# Side-chain substitutions in a minibinder against a B12-binding domain

The target is a B12-binding domain containing protein from Heliomicrobium modesticaldum.

Target sequence: MNRINVAQEHYCSAATQMIMAQLYPFVFSGPSKNRRLVATSVSGELHEIGIRMVADFLEMDGWDTYYLGASTPAANVVQALRDNNAQVLALSATMTFHVRNVEDMIRVVRAAKDVGNVKIMVGGYPFNIEKDLWRQVGADAYAADALAAVDTANRLVTGE

Starting binder sequence: SDKRERVRSLLERELIEARAELANTDDEDERRMLEEFIEQLEDALEELANDPDAVDRVIKRFGF

Co-folded model of the target and the binder:
């Protein structure tokens, strides 16, 4: 029996995940849409399933997605949009007191000349219960759940 | 049916990743959070398996 210590087991698992990610376009590719989305949450939770589901659903639909995690500073979001040449930014808020952070994020993104016309889709509980809130924070669209988010992202970047 | 299969596949993948993360996490509070997350995923997968009408409920439970 080989003796893989805990650190080697961690590297083996991480290396396996990196190899699978590098092979994903070949093994699991449906038709690529040549579309890129950055996703983040203004909430503080590490494992927000909803926005992760949005990213995963979009990847299954042929998008490249870049999930930044929770509480990413606006300057880092702008840089990620720039670095990935993203067409859509998806922003999630879980609690009503996070809506201001969404609004502030959108203002910073819009002010950055090279990415300010990115399409911005928002979602989360506050946007589900208040009909026009997504418009008030300056987003281009709203989606109630992850499956709706796929349709919405595609609509935002196509003329169809 | 297609929507249900997408949700099921996603949750199964997230479950595999969460279990791998738990196996590599030593902090007690983080482990407890991961165990609760795994239970949420397992509960949702069981609902999808046992209730043909559960898919919309599960999607809404996890939101955006």

Every structure and binding outcome here comes from computation rather than experiment.

## Design 1: Q40D+L41E

Binder residues Q40 and L41, in helix 2, only graze target I49. Compared with the starting binder, our current lead, the computed result for Q40D+L41E is weaker binding. The variant cannot be placed reliably on the target. Two carboxylates may be unwelcome beside a hydrophobic isoleucine, and losing leucine could also loosen the binder's own packing.

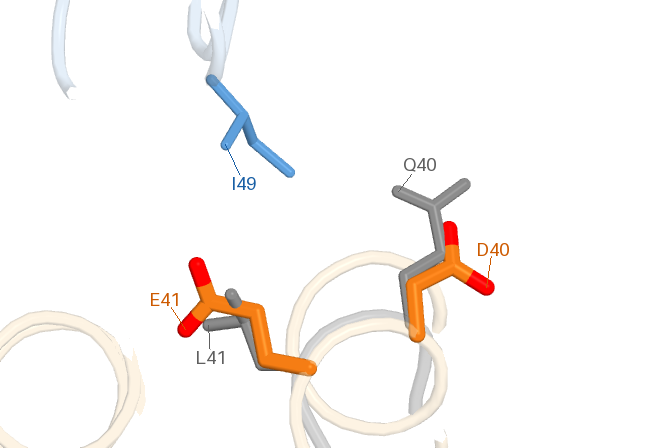
Q40D+L41E near target I49, overlaid on the lead's pose, with old side chains gray, new ones orange and target residues blue. These views use one predicted model apiece and draw its polar contacts as dashes; only those that persist from model to model count as bonds in the text.

## Design 2: F62V+F64G

Both phenylalanines lie in the binder's C-terminal loop. F62 rests on target I49 and M53 and makes a backbone hydrogen bond with G50. F64 nestles among target I51, V54, S92, M121, V122, G123, A143 and A149, with a backbone hydrogen bond to S92.

Against the current lead, F62V+F64G is predicted to be far worse. No dependable pose emerges. Valine is much smaller than phenylalanine and glycine has no side chain, so the pair probably leaves a largely nonpolar pocket unfilled.

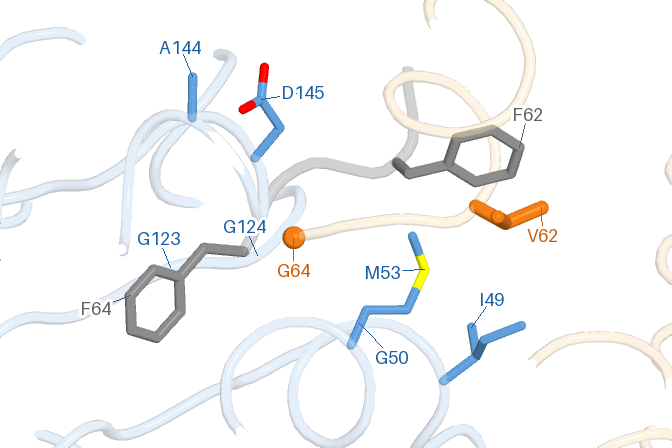
F62V+F64G with target I49, G50, M53, G123, G124, A144 and D145.

## Design 3: F62M+F64V

The same binder rings change, F62 on target I49 and M53 and F64 in its pocket. The bottom line on F62M+F64V is poorer predicted binding, again with an uncertain pose. Both replacements are hydrophobic, which suggests that this site also needs the bulk or flat shape of a ring.

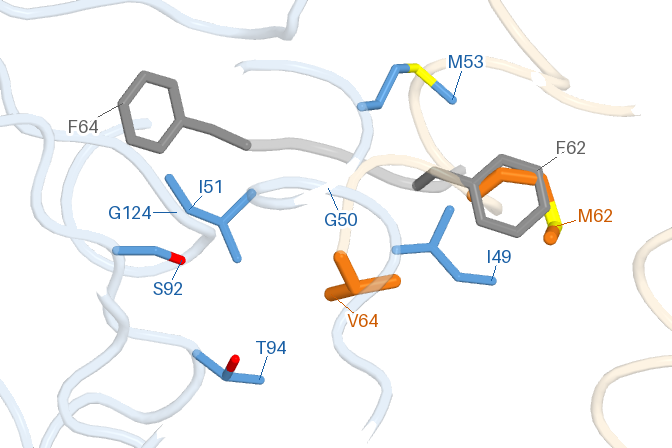
F62M+F64V overlaid on the lead's pose, with target I49, G50, I51, M53 and S92.

## Design 4: L11Q+L34I

Binder L11, in helix 1, brushes target M53, while binder L34, in helix 2, lies against target H47. Taken as a pair, L11Q+L34I appears to strongly disfavor binding in the model. The variant has no trustworthy placement. Polar glutamine or β-branched isoleucine might disturb the packing of the helices, but we cannot separate their effects.

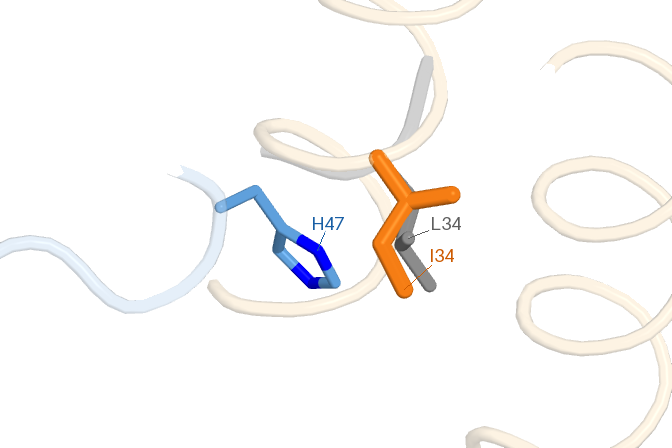
L34I overlaid on the lead's pose, beside target H47.

## Design 5: R13Q+F37Y

Binder R13, in helix 1, forms a salt bridge with target D56. Binder F37, in helix 2, contacts target H47 and I49. R13Q+F37Y is expected to raise affinity greatly, and it becomes the current lead.

The binder shifts on the target. Q13 has no lasting contact and Y37 keeps only H47, but binder R6 takes over the bridge to target D56. Binder E14 no longer sits near that like charge, K3 gains target F57, and L10 trades target D56 and F57 for I49. The benefit plausibly comes from this reseating, though neither substitution can be credited alone.

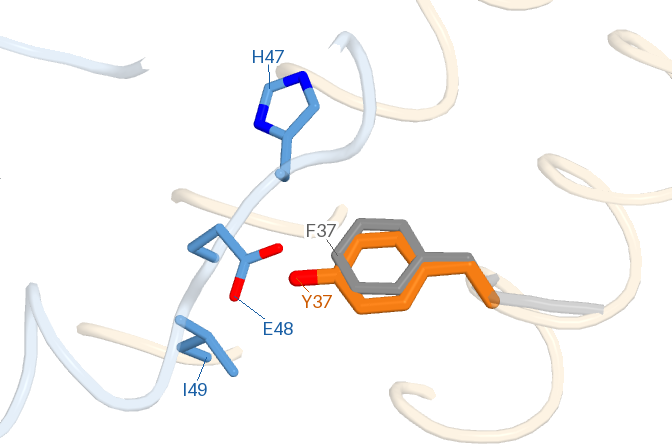
F37Y with target H47, E48 and I49, the old binder overlaid on the new pose.

## Design 6: K3L+S9A

In binder helix 1, K3 lies against target F57 and L147, and S9 has no persistent partner. The computed result for K3L+S9A is essentially unaltered binding, so the lead stays. L3 touches the same residues and A9 remains free, with small rearrangements elsewhere. Lysine's hydrocarbon stem probably already supplies what leucine offers here.

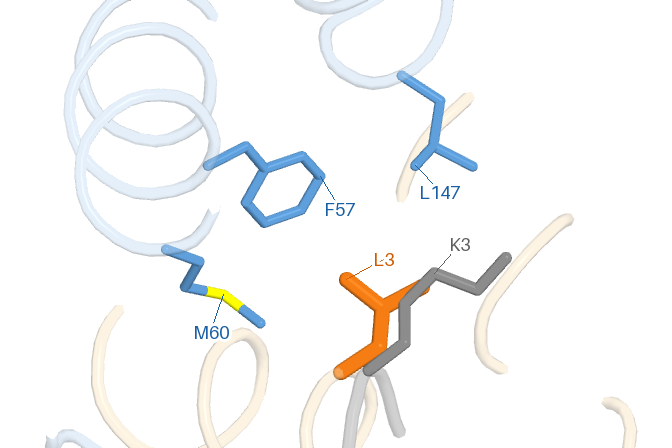
K3L with target F57, M60 and L147.

## Design 7: L10F+Y37F

Binder L10, in helix 1, contacts target I49, R52 and M53, and binder Y37 leans on target H47. Relative to the current lead, L10F+Y37F is predicted to be worse.

F10 adds target D56 and F37 regains I49, yet binder K3, L11 and D56 lose their respective contacts with target F57, I49 and L147. The larger ring at position 10 may nudge the binder out of register, or the tyrosine hydroxyl may be missed.

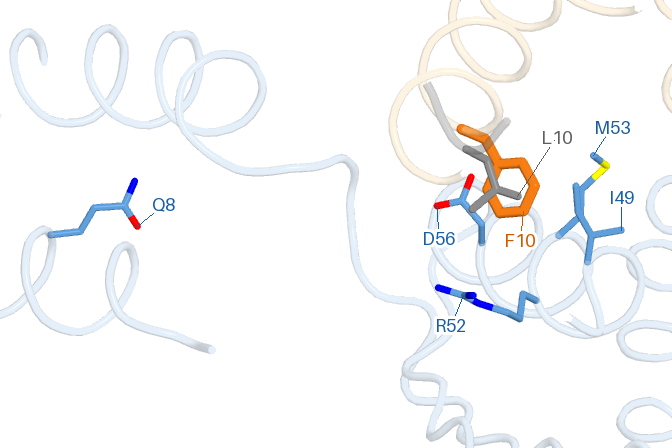
L10F with target Q8, I49, R52, M53 and D56.

## Design 8: R6Q+E17A

In binder helix 1, R6 bridges to target D56 and touches M60, while E17 pairs with target R52. The bottom line on R6Q+E17A is that predicted binding is about the same, and the lead is kept.

Q6 hydrogen-bonds to target D56 and lies along F57 and M60, while A17 makes no stable contact. The new interactions may compensate, or the lost salt bridges may be worth little, as is common where water competes for charges.

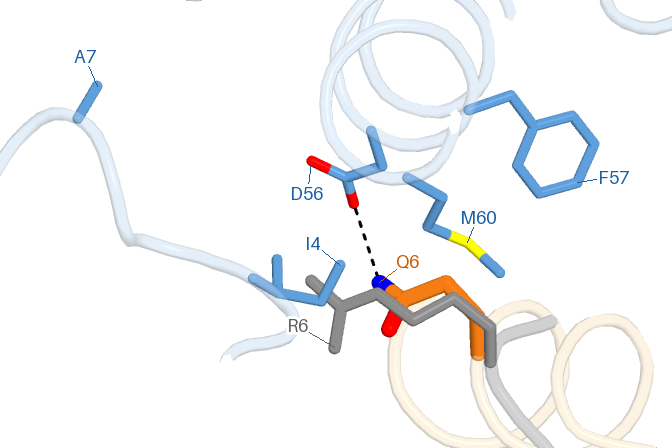
R6Q with target I4, A7, D56, F57 and M60.

## Design 9: L10W+A18L

Binder L10 sits against target I49, R52 and M53, and binder A18, further along helix 1, skims target H47. Together, L10W+A18L appears to sharply disfavor binding in the prediction. The pose is unresolved. Both side chains grow, so crowding is a reasonable guess, consistent with the setback in the L10F design.

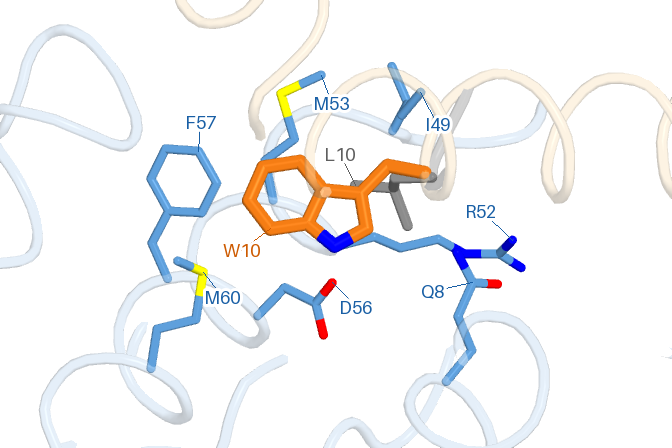
L10W overlaid on the lead's pose, with target I49, R52, M53, D56, F57 and M60.

## Design 10: E14Q+Y37F

Binder E14, in helix 1, hydrogen-bonds to target H47, touches I49 and forms a salt bridge with R52. Binder Y37 also contacts target H47. E14Q+Y37F is expected to lower affinity.

Q14 and F37 each touch only target I49, which binder L10 releases. Losing the links to H47 and R52 likely costs something in this pose. Both designs containing Y37F fall behind, which hints at a preference for tyrosine without isolating it.

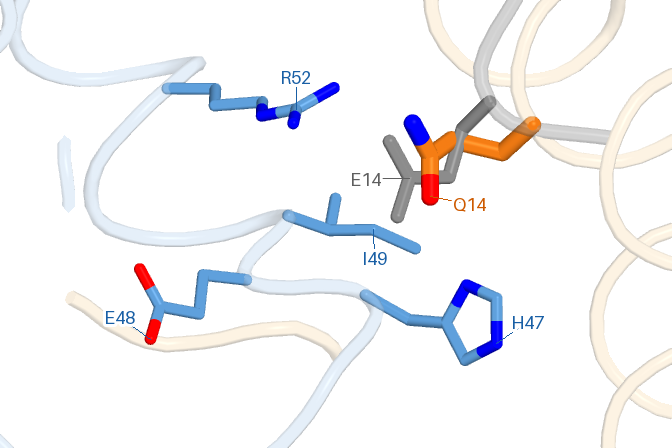
E14Q with target H47, E48, I49 and R52.

## Design 11: L11Y+A18S

Binder L11 now rests on target I49, and binder A18 is at the fringe of target H47. The computed result for L11Y+A18S is much weaker binding, with no clear placement. As with L11Q, a more polar residue replaces leucine, so position 11 may need aliphatic packing. Serine's lower helix propensity could also contribute.

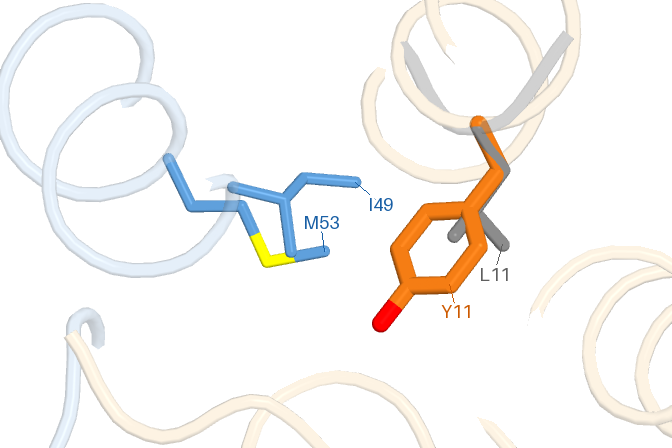
L11Y overlaid on the lead's pose, with target I49 and M53.

## Design 12: R6W+G63K

Binder R6 pairs with target D56 and contacts M60. Binder G63, between the loop phenylalanines, makes a backbone hydrogen bond with target A146. Set against the current lead, R6W+G63K is predicted to be far worse.

W6 spreads over target M20, Y24, F28, D56, F57 and M60, while binder K3 loses F57. K63 lacks the hydrogen bond and only skirts target G50, I51, N128 and A144. Since the R6Q design tolerates losing the salt bridge, tryptophan's bulk or a poorly fitting lysine seems the likelier cause.

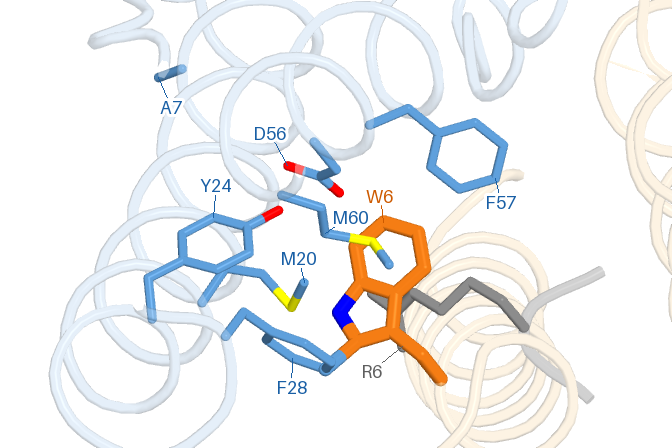
R6W with target M20, Y24, F28, D56, F57 and M60.

## Design 13: K3E+F64M

Binder K3 touches target F57 and L147, and binder F64 fills the pocket running from target I51 and V54 to M121 and A149. The bottom line on K3E+F64M is much poorer predicted binding. The model settles on no convincing pose. Flexible methionine probably cannot replace the ring, echoing the glycine and valine variants, though glutamate beside nonpolar residues may also hurt.

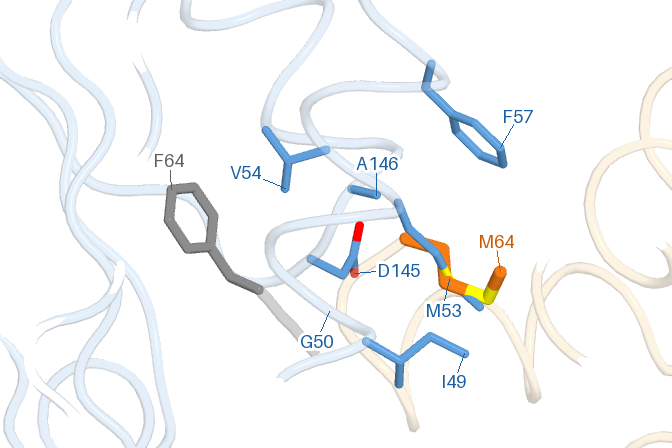
F64M overlaid on the lead's pose, with target I49, G50, M53, V54, F57, D145 and A146.

## Design 14: E14K+G63P

Binder E14 engages target H47, I49 and R52, while the backbone of binder G63 bonds to target A146. As a pair, E14K+G63P appears to favor binding in the model, and it becomes the current lead, retaining R13Q+F37Y.

The pose moves again. K14 lies on target M53 and takes the salt bridge to D56, which binder R6 gives up. Binder L10 leaves target I49 for F28 and D56, V7 gains target M60, and K3 loses target F57. P63 only lightly meets target G50, V54, A144 and D145.

Reversing the charge at position 14 plausibly steers helix 1 from target R52 toward D56. Proline may stiffen the loop between the phenylalanines. Both position 63 variants lose glycine's hydrogen bond, so that bond seems dispensable.

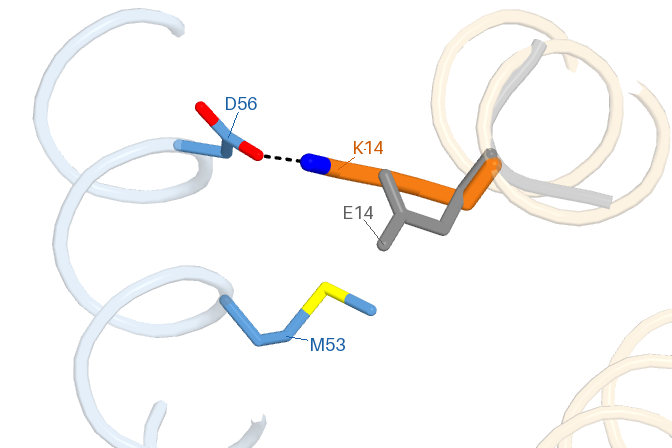
E14K with target M53 and D56, the old binder overlaid on the new pose.

## Design 15: K3L+K14E

Binder K3 now has no regular partner, while binder K14 contacts target M53 and D56. K3L+K14E is expected to reduce affinity.

L3 reaches target F57, and E14 returns to target I49 and R52. As the binder shifts, its R6 recovers target D56, but V7 loses target M60 and L10 loses target F28 and F57. Because the earlier K3L design is roughly neutral, the charge reversal is the likelier cause, supporting a role for K14.

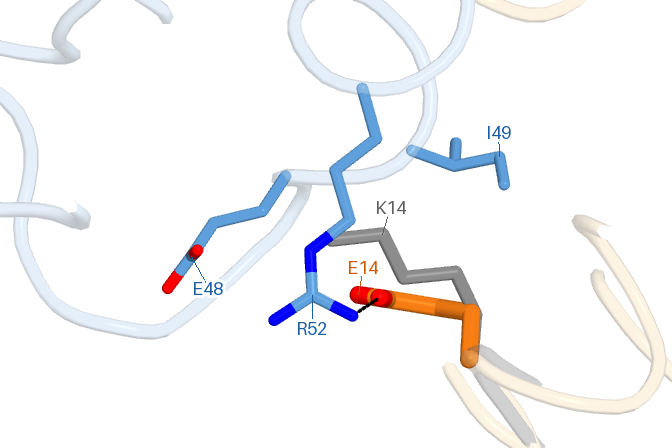
K14E with target E48, I49 and R52, the old binder overlaid on the new pose.

## Design 16: S9M+T25S

Binder S9 now touches target V27, and binder T25, in a loop, makes no sustained contact. The computed result for S9M+T25S is roughly unchanged binding, so the lead stands. M9 reaches target F28 just as binder L10 loses it, probably an even exchange. S25 remains unengaged.

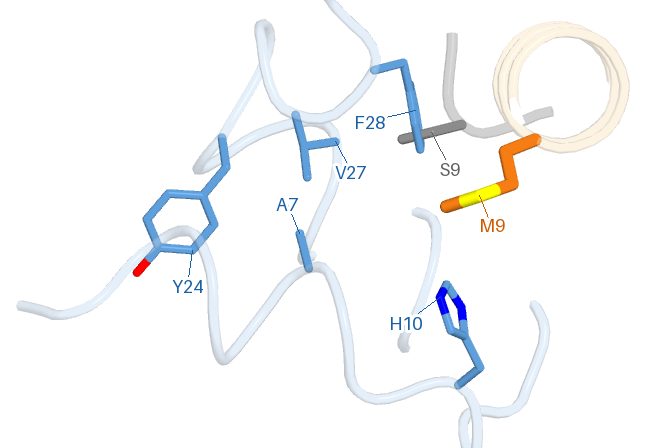
S9M with target A7, H10, Y24, V27 and F28.

## Design 17: S9D+K14R

Binder S9 sits against target V27, and binder K14 lies on target M53 while bridging to D56. Compared with the current lead, S9D+K14R is predicted to be far worse.

In the shifted pose, D9 has no lasting contact, and R14 lies on target I49 and R52, near a like charge. Binder M33 loses target L46. Binder E17 gains a bridge to target R52 and F64 a backbone bond to target S92, evidently without compensating. Arginine may not reproduce lysine's fit, or aspartate may be unwelcome beside nonpolar V27.

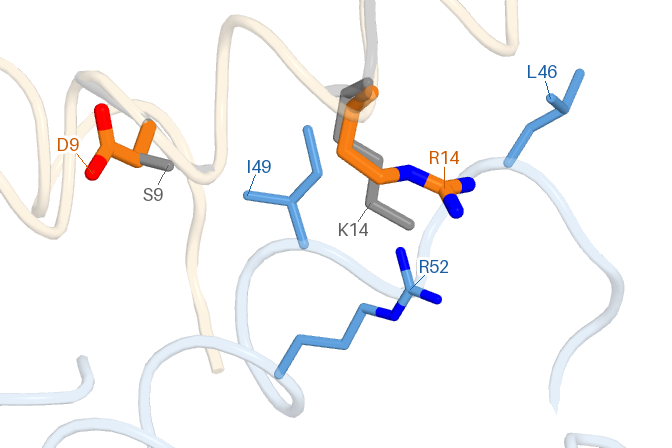
S9D+K14R with target L46, I49 and R52, the old binder overlaid on the new pose.

## Design 18: I16V+F62L

Binder I16, in helix 1, has only glancing contact with target A21. Binder F62 now covers target M53 and F57 and bonds through its backbone to A146. The bottom line on I16V+F62L is much poorer predicted binding, and the pose is indeterminate. Valine, methionine and leucine at position 62 all accompany setbacks, so the ring probably matters, although it never changes alone.

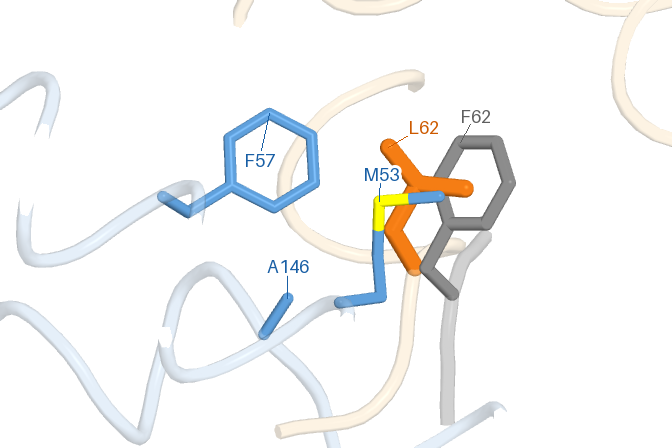
F62L overlaid on the lead's pose, with target M53, F57 and A146.

## The final binder and what the target wants

The best design overall is design 14, carrying R13Q+E14K+F37Y+G63P. It is predicted to bind far better than the starting binder, with a confidently modelled interface.

Final binder sequence: SDKRERVRSLLEQKLIEARAELANTDDEDERRMLEEYIEQLEDALEELANDPDAVDRVIKRFPF

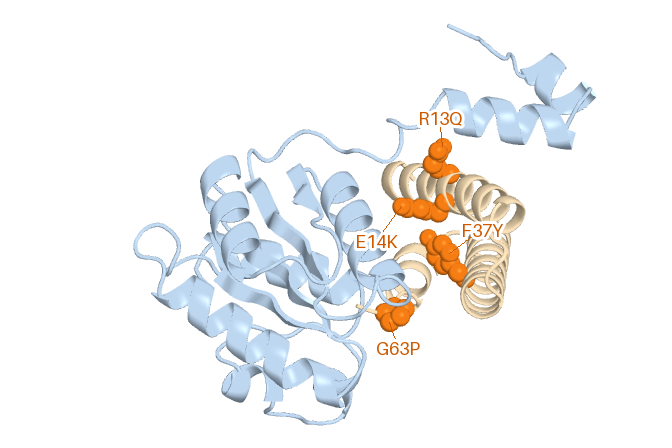
The final complex, with the target pale blue, the binder pale orange and the side chains that differ from the start as orange spheres.

The predictions favor phenylalanine at binder positions 62 and 64. F64 fills the pocket between target helix residues I51, V54 and A149 and strand residues L91, S92 and M121 to G123, while F62 covers target M53 and F57. Proline is accommodated between them. Nearby, binder I59 meets target F57, A146 and L147, and binder K60 pairs with target D145.

Along binder helix 1, they favor modest hydrophobic side chains, V7 and L10, against target F57 and M60, with L10 also reaching F28. Lysine is preferred at position 14, facing target D56. On binder helix 2, the favored design has Y37 against target I49 and M53, and M33 against target L46 and I49. Binder positions 3, 9 and 25 tolerate some variation.

The predictions disfavor smaller side chains at binder positions 62 and 64, aromatics at 6 and 10, more polar residues at 11, and new acids beside the target's nonpolar surface. Because substitutions come in pairs, each of these preferences is an inference. Overall, the predictions favor a filled pocket and a well-placed charge over simply adding contacts.